Mutating a minibinder against a biotin carboxyl carrier protein

The target is the biotin carboxyl carrier protein of acetyl-CoA carboxylase from Candidatus Pelagibacterales.

Target sequence: MVKKSIDKAPIKELAKLLKELNLTEISYKEGDFAVSVSRGNIQTVSQASSSETKVDPTNKQEKNYKNDPRAIKAPMVGTVYLQPEPGANKFVNKGDQVKSGQTLMVIEAMKTMNPIESNLQGKLTKILVENEQAVEFGQPLMLIE

Starting binder sequence: DMYQRMLIRMTLEAIAEAKKNLRDYAYYKEMARESGSSFDKKELKIKAWMARRMMKMYKKEAIRLFEELLSQ

Structure prediction before any mutation:
Amino acid sequence: MVKKSIDKAPIKELAKLLKELNLTEISYKEGDFAVSVSRGNIQTVSQASSSETKVDPTNKQEKNYKNDPRAIKAPMVGTVYLQPEPGANKFVNKGDQVKSGQTLMVIEAMKTMNPIESNLQGKLTKILVENEQAVEFGQPLMLIE
Amino acid sequence: DMYQRMLIRMTLEAIAEAKKNLRDYAYYKEMARESGSSFDKKELKIKAWMARRMMKMYKKEAIRLFEELLSQ
């Protein structure tokens, strides 16, 4: 098939579509921003939940969590997100009671966002990864007991 | 010629995906606002956040492809 692509009409249409997309995004972001600011930032940041600054030499990582049947494992290679943005509240926190089907984190991979849901019901006792950490297939992410 | 046609197609597809995800974002935000369950509200907000990130990713892709097309 040989067809000259000198026609600029598709290029102008693409430019129009991109401009429309930008305008719609700005409208939605304004509303979302207002809600975010009023709720999340006041409560959590100042506390040293990093009160783990004086960690025992026997860090819980020494437990054999790789063989633990209660471990939630990465179903794919990607980047983990524990919260929607830096400084925001995590989707779940250590000590939370979680339900089967509850979203624990999201893995971003290859232009997809993949929610990682608990297949267990119980208490989230450990978070084994950090926000924005690269993870591998089968890597333990969290412990649900 | 073929390359330009491919770039046009890919740009259109990226724009369509971005628009779909923007609609999903608006839908999940509205569903979360209307939900009476704090659990459901939280899950819906996560879905909204995911859709917004996907929209931004496809928008960036569409812009990149469009700029490549213009350089032809």
């Amino acid at each position: 098939m040989v067809k000259k692509s000198i026609d600029k009409a598709p290029i102008k249409e693409l430019a129009k579509l991109l401009k429309e997309l930008n305008l719609t995004e700005i409208s939605y972001k304004e509303g979302d921003f207002a809600v975010s600011v009023s709720r999340g930032n006041i409560q959590t940041v100042s506390q040293a939940s990093s009160s783990e600054t004086k960690v025992d030499p026997t860090n819980k990582q020494e437990k054999n969590y790789k063989n633990d049947p209660r471990a939630i494992k990465a179903p794919m290679v990607g980047t983990v997100y524990l919260q929607p943005e830096p400084g925001a509240n995590k989707f779940v926190n250590k000590g939370d009671q979680v339900k089967s089907g509850q979203t624990l984190m999201v893995i971003e991979a290859m232009k997809t966002m993949n929610p990682i849901e608990s297949n267990l019901q119980g208490k989230l006792t450990k978070i084994l990864v950090e926000n924005e950490q690269a993870v591998e297939f089968g890597q333990p992410l969290m412990l649900i007991e | 010629d073929m390359y330009q046609r491919m770039l046009i197609r890919m740009t259109l597809e990226a724009i369509a995906e971005a628009k779909k995800n923007l609609r999903d974002y608006a839908y999940y935000k509205e569903m979360a606002r209307e939900s009476g369950s704090s659990f459901d509200k939280k899950e819906l907000k996560i879905k909204a956040w995911m859709a917004r990130r996907m929209m931004k990713m496809y928008k960036k892709e569409a812009i990149r492809l469009f700029e490549e097309l213009l350089s032809q």

All structures and outcomes described here are computational predictions, and no binding has been measured.

The first step mutates the starting binder with M50->A and K56->R. According to the structural model, the pair greatly decreases binding, and no reliable complex emerges. Binder M50 ordinarily lies against target V106, M113 and P115, whereas binder K56 only grazes target E25. Alanine probably leaves that hydrophobic patch uncovered, although the two effects cannot be separated. The starting design remains the running best.

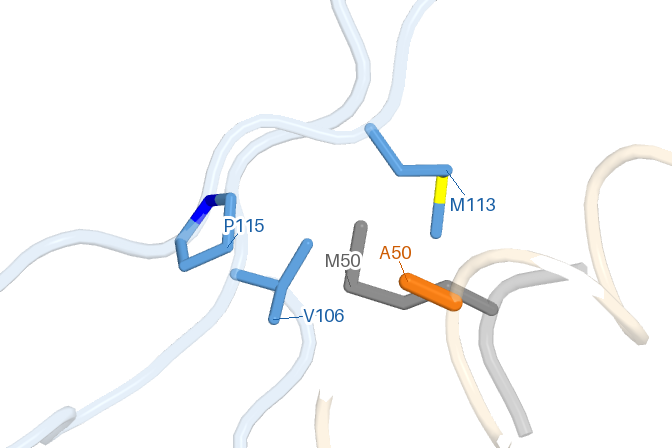
Binder M50->A beside target V106, M113 and P115, with the old side chain in gray, the new one in orange and target residues in blue. Throughout, dashed lines are the polar contacts of just the one model drawn; the text goes by what most predictions agree on, which may be fewer bonds.

The R5->Y and F39->D variant is predicted to show far weaker binding than the running best. Binder R5 has no persistent target contact, while binder F39 rests on target K99 and Q102. The variant's placement is uncertain, but a short, charged aspartate is plausibly a poor substitute for a ring that covers these long side chains. Neither mutation is kept.

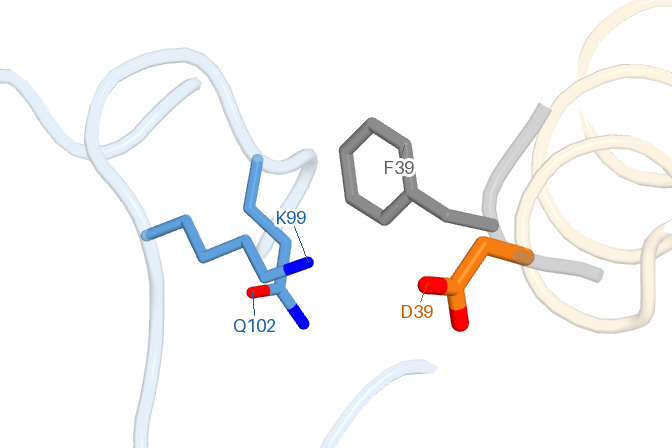
Binder F39->D with target K99 and Q102.

All told, the R52->Q variant is predicted to bind the target about as well as the running best. Binder R52 places its positive charge near target K29. Glutamine removes this like-charge pairing but forms no lasting contact of its own, which suggests that relieving the repulsion is worth little by itself. Arginine stays.

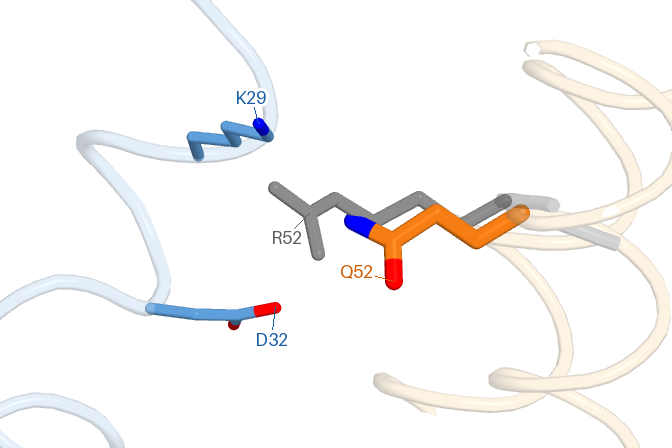
Binder R52->Q with target K29 and D32.

Applied to the running best, I46->Y with A62->S strongly disfavors predicted binding. Binder I46 fits against target F91 and T103, and binder A62 lies at the fringe of target L18. Both replacements add bulk and a hydroxyl group, and the model no longer places the binder with confidence. Crowding at position 46 is a reasonable but unproven explanation, and both are discarded.

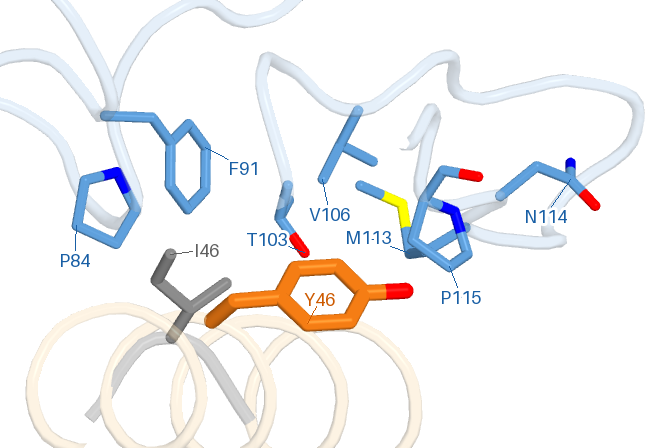
Binder I46->Y among target P84, F91, T103, V106, M113, N114 and P115.

According to the structural model, L22->R with K56->A leaves binding essentially unaffected. Binder L22 packs against target T24, E25 and Y28, whereas the arginine merely brushes target L21. Alanine gives up the marginal contact of binder K56 with target E25. Elsewhere, binder M55 leaves target E25 and binder R52 moves away from target K29. Lost packing and reduced repulsion may offset each other, and the running best is unchanged.

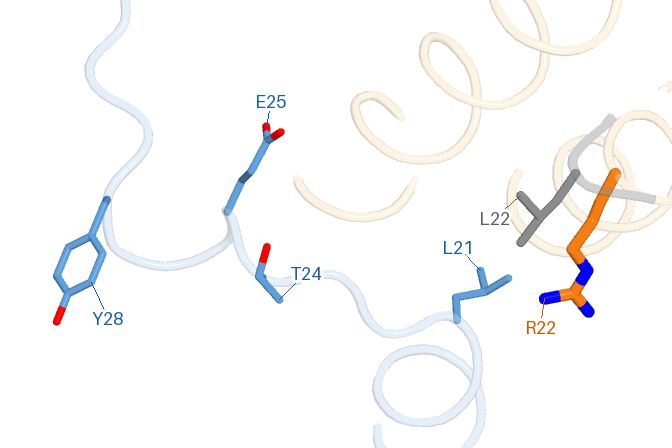
Binder L22->R with target L21, T24, E25 and Y28.

The L22->F and R53->K variant is expected to show binding on par with the running best. Binder F22 retains target T24 and Y28 but loses E25. Binder K53 still lies along target Y81 and M113, without the arginine's hydrogen bond to Y81 or its salt bridge to target E108. Those polar bonds appear dispensable, perhaps because water competes for them. The pair is not adopted.

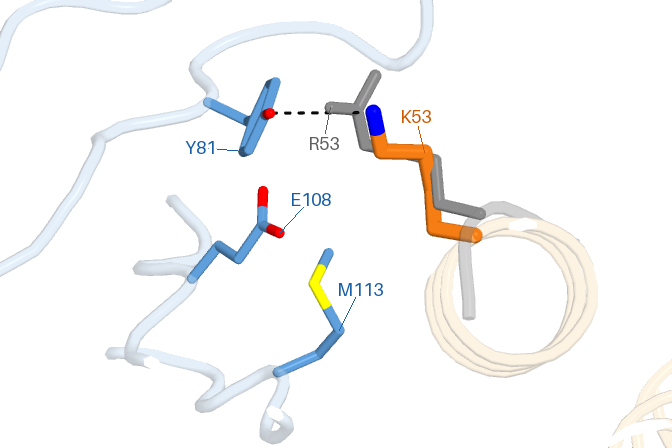
Binder R53->K with target Y81, E108 and M113.

All told, the I46->H variant is expected to bind the target much more weakly. This single mutation is enough to leave the complex without a dependable arrangement, so binder position 46 is sensitive in its own right. The contact with target F91 and T103 seems to need the shape and nonpolar surface of isoleucine, which a flat, polar ring cannot supply. Isoleucine is retained.

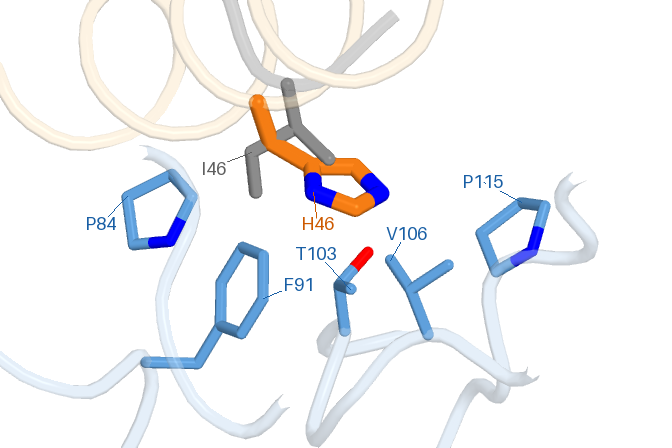
Binder I46->H among target P84, F91, T103, V106 and P115.

Applied to the running best, L12->Y with R53->K favors predicted binding. Binder L12 reaches only target L14, but tyrosine spreads across target E13, L14 and L17 and hydrogen-bonds to E13. Binder K53 again keeps its packing on target Y81 and M113 while giving up the arginine's polar bonds, and a salt bridge appears between binder K19 and target E20. Broader coverage of the target helix is the likelier source of the gain, though neither mutation is tested alone. Both enter the running best.

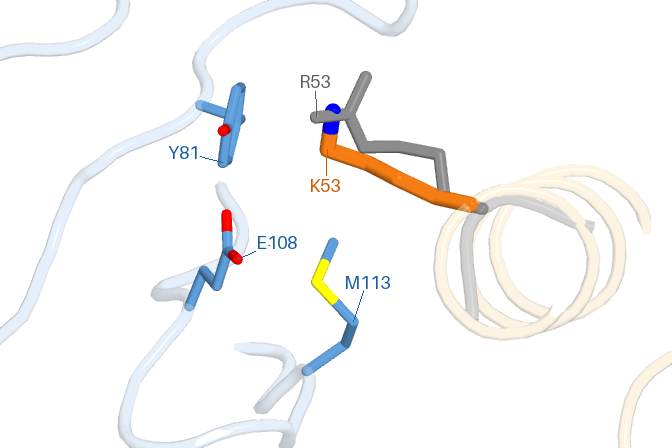
Binder R53->K with target Y81, E108 and M113.

According to the structural model, F39->R with E61->Y sharply decreases binding. The pair removes the binder's ring from target K99 and Q102 and its glutamate from a salt bridge with target K111, and no credible complex results. Arginine could also be repelled by K99. Since replacing F39 with either charge accompanies a large decline, the ring itself may be what matters. The pair is rejected.

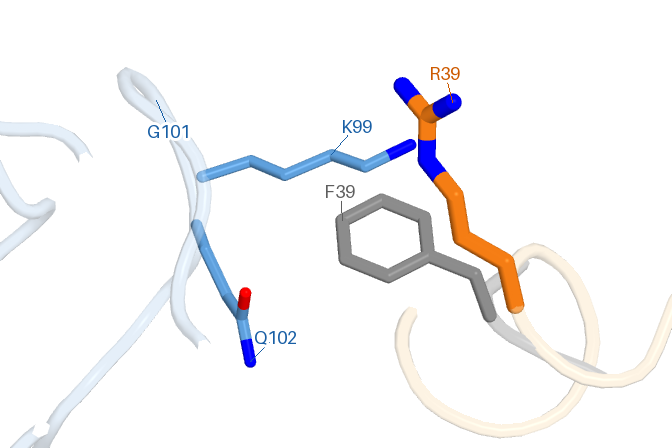
Binder F39->R with target K99, G101 and Q102.

The R52->Y variant is predicted to show stronger binding than the running best. In place of a positive charge near target K29, the binder now has a ring that packs against K29 and target E25, with a hydrogen bond to E25. Binder K56 also gains a salt bridge to that glutamate. Because glutamine removed the charge to no effect, the benefit probably comes from these added interactions. Y52 is carried forward.

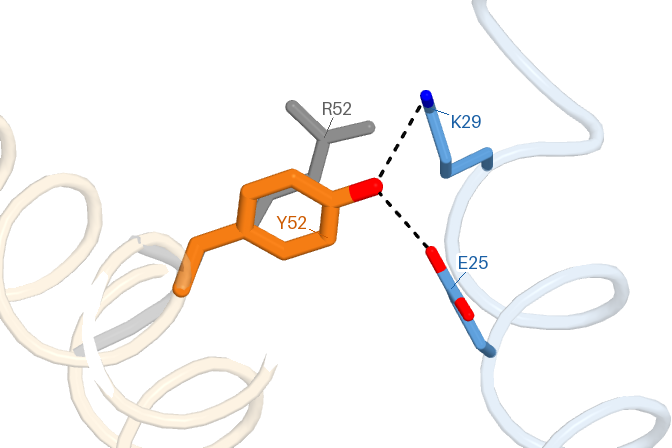
Binder R52->Y with target E25 and K29.

All told, the I8->L and M55->F variant is predicted to bind the target more weakly. Binder L8 adds target L14 to the existing contact with target P10, and binder F55 adds target L21 to the one with E25. The hydrogen bond from binder Y12 to target E13, which comes and goes between models, is present, while binder L69 loses target I11. These mostly richer contacts do not explain the decline, and both mutations are dropped.

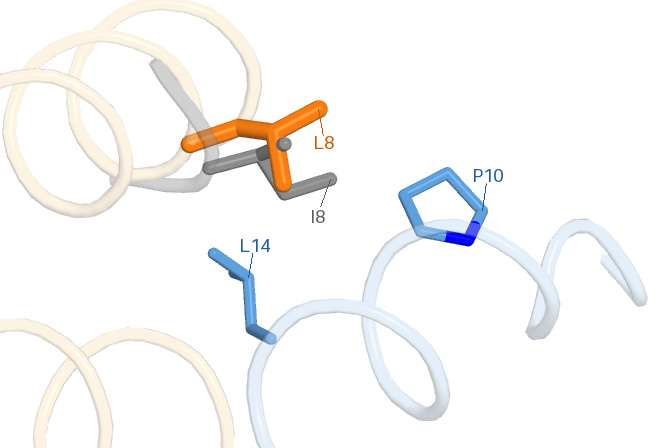
Binder I8->L with target P10 and L14.

Applied to the running best, D1->G with R5->E favors predicted binding. Neither binder position holds a steady contact with the target before or after, so the interface offers no direct explanation. Glutamate near the start of a helix generally suits the helix dipole, and it may also suit the lysines at the target's amino terminus, but both ideas are conjecture. The two mutations join the running best.

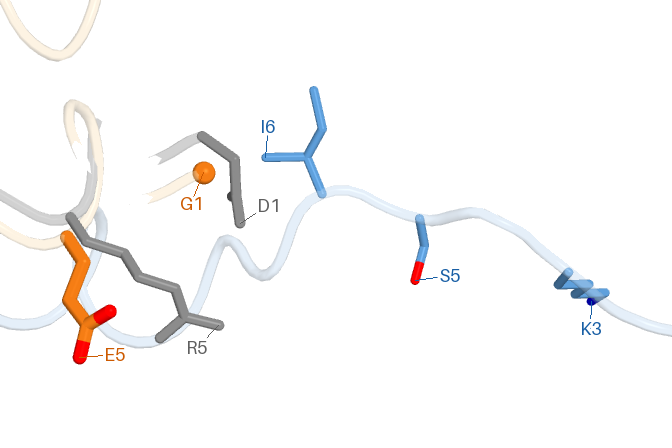
Binder D1->G and R5->E with target K3, S5 and I6.

According to the structural model, I8->W with W49->I greatly decreases binding, leaving the binder's position unresolved. Binder I8 touches only target P10. Binder W49, by contrast, nestles among target Y81, P84, F91, V106 and M113 and hydrogen-bonds to the backbone of P84. Isoleucine can neither span that surface nor donate that bond, making it the likelier cause, although added bulk at position 8 may contribute. Neither is retained.

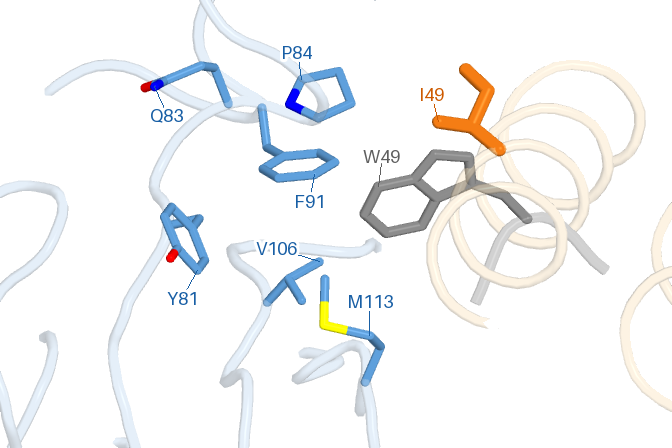
Binder W49->I among target Y81, Q83, P84, F91, V106 and M113.

The I46->V and K59->R variant is expected to show much weaker binding than the running best. Binder R59 reproduces the lysine's packing on target L21, hydrogen bond to N22 and salt bridge to E25, although binder K56 loses its own bridge to E25. The shorter binder V46 keeps target F91 but no longer reaches T103. Together with the tyrosine and histidine results, this points to an exacting fit at position 46, without clearing the arginine. The running best stands.

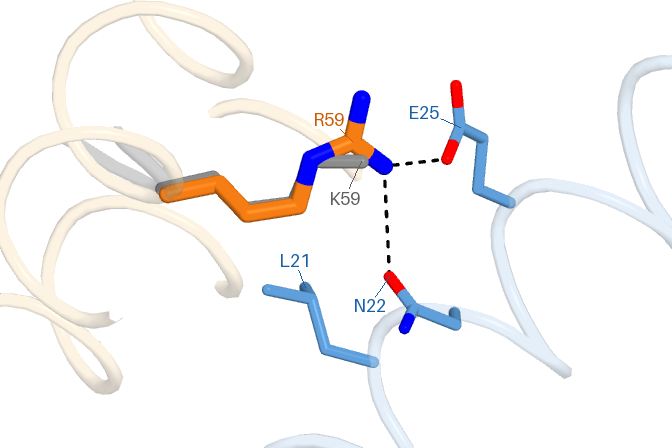
Binder K59->R with target L21, N22 and E25.

All told, the Y58->E and K59->M variant is expected to bind the target more weakly. Binder Y58 only skims target K111, and glutamate forms no stable contact despite its complementary charge. Binder M59 preserves the packing on target L21 but lacks the amino group that bonds to target N22 and E25. Those lost polar interactions probably account for much of the decline, and the pair is set aside.

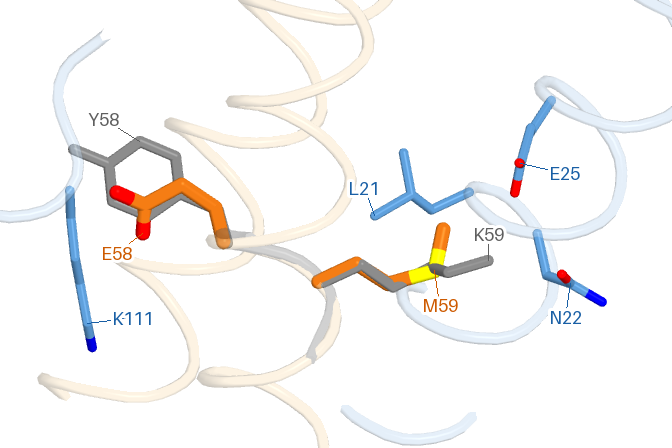
Binder Y58->E and K59->M with target L21, N22, E25 and K111.

Applied to the running best, L22->F disfavors predicted binding. Binder F22 meets target T24, E25 and Y28 just as leucine does, and binder K59 gains packing on target N22, but binder Y52 loses its packing on target E25 and K29. The larger ring may disturb the tyrosine's seat. That would fit the earlier neutral result for a variant containing F22, when the binder had no Y52 to disturb. Leucine stays.

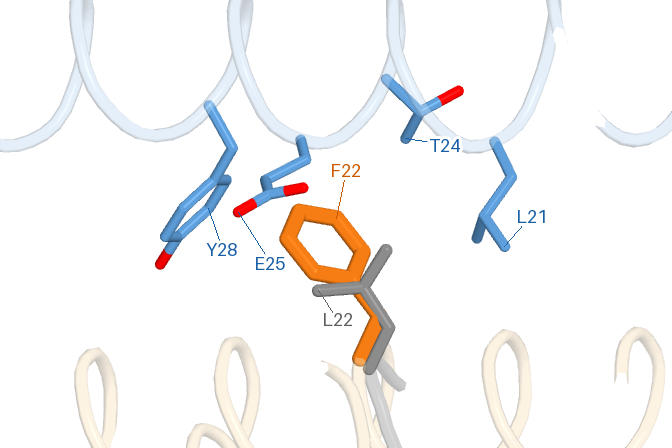
Binder L22->F with target L21, T24, E25 and Y28.

According to the structural model, F66->I with L69->I decreases binding. Binder F66 covers target I11, L14, A15 and L18, whereas isoleucine makes only glancing contact with the two leucines, and binder I15 also loses target L18. Position 69 still meets target I11. New contacts from binder K59 to target L18 and binder L70 to target I11 apparently cannot make up for the missing ring, and neither mutation is kept.

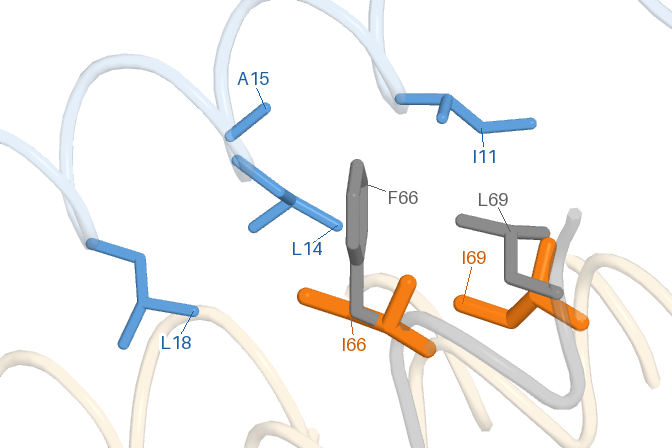
Binder F66->I and L69->I with target I11, L14, A15 and L18.

The I8->M and W49->Y variant is predicted to show far weaker binding than the running best. Once more the model finds no convincing complex. Tyrosine is aromatic, but it is smaller than binder W49 and lacks the ring nitrogen that can bond to the backbone of target P84. This suggests a specific need for tryptophan, with the caveat that both of its replacements come with a mutation of binder I8, beside target P10. Both mutations are discarded.

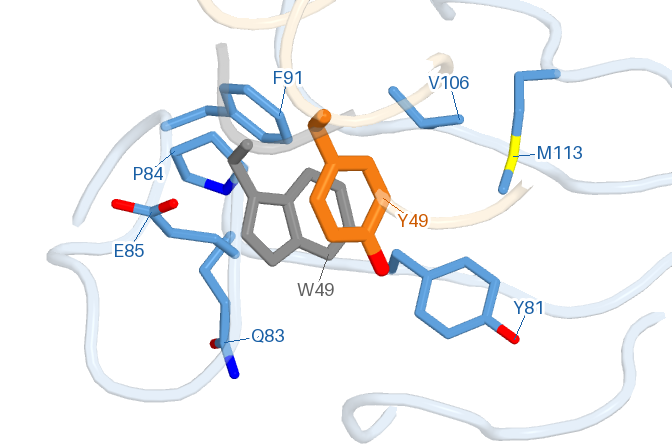
Binder W49->Y among target Y81, Q83, P84, E85, F91, V106 and M113.

The best design overall carries D1->G, R5->E, L12->Y, R52->Y and R53->K. It has a confidently modelled interface and is predicted to bind far more strongly than the starting design.

Final binder sequence: GMYQEMLIRMTYEAIAEAKKNLRDYAYYKEMARESGSSFDKKELKIKAWMAYKMMKMYKKEAIRLFEELLSQ

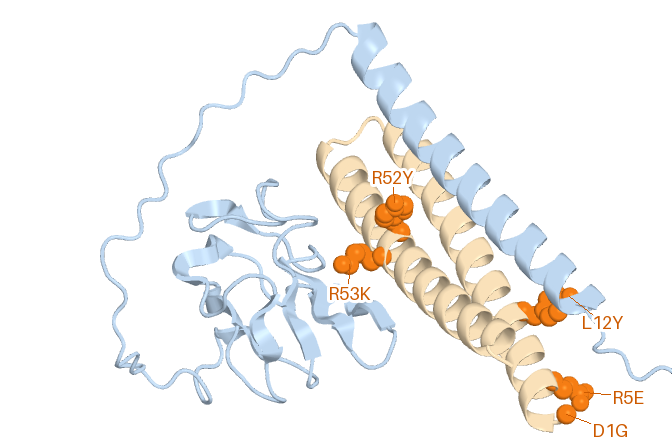
The whole final complex, with the target in pale blue, the binder in pale orange and the side chains that differ from the start as orange spheres.

The predictions favor a binder that engages two regions of this target. On the surface formed by target Y81, P84, F91, T103, V106, M113 and P115, they favor binder I46, W49 and M50: a closely fitting branched side chain, a broad ring that donates a backbone hydrogen bond, and a long, flexible hydrophobic side chain. Nearby, binder F39 offers a ring to target K99 and Q102. Every variant altering one of these positions fares far worse in the models, though only I46 is mutated alone. At binder position 53, lysine's packing on target Y81 and M113 appears sufficient.

Along the helical stretch from target P10 to K29, the predictions favor aromatic coverage combined with well-placed polar groups. Binder F66 covers the hydrophobic face around target L14 and L18, binder Y12 extends across target E13 to L17, and binder Y52 bridges target E25 and K29. Binder K59 and K56 pair with target E25, and K59 also bonds to target N22. Binder G1 and E5 are favored together for reasons the contacts do not reveal.

The modelled results argue against reshaping binder position 46, shrinking positions 49, 50 or 66, placing a charge at 39, removing the charge at 59, or putting phenylalanine at 22 once Y52 is present.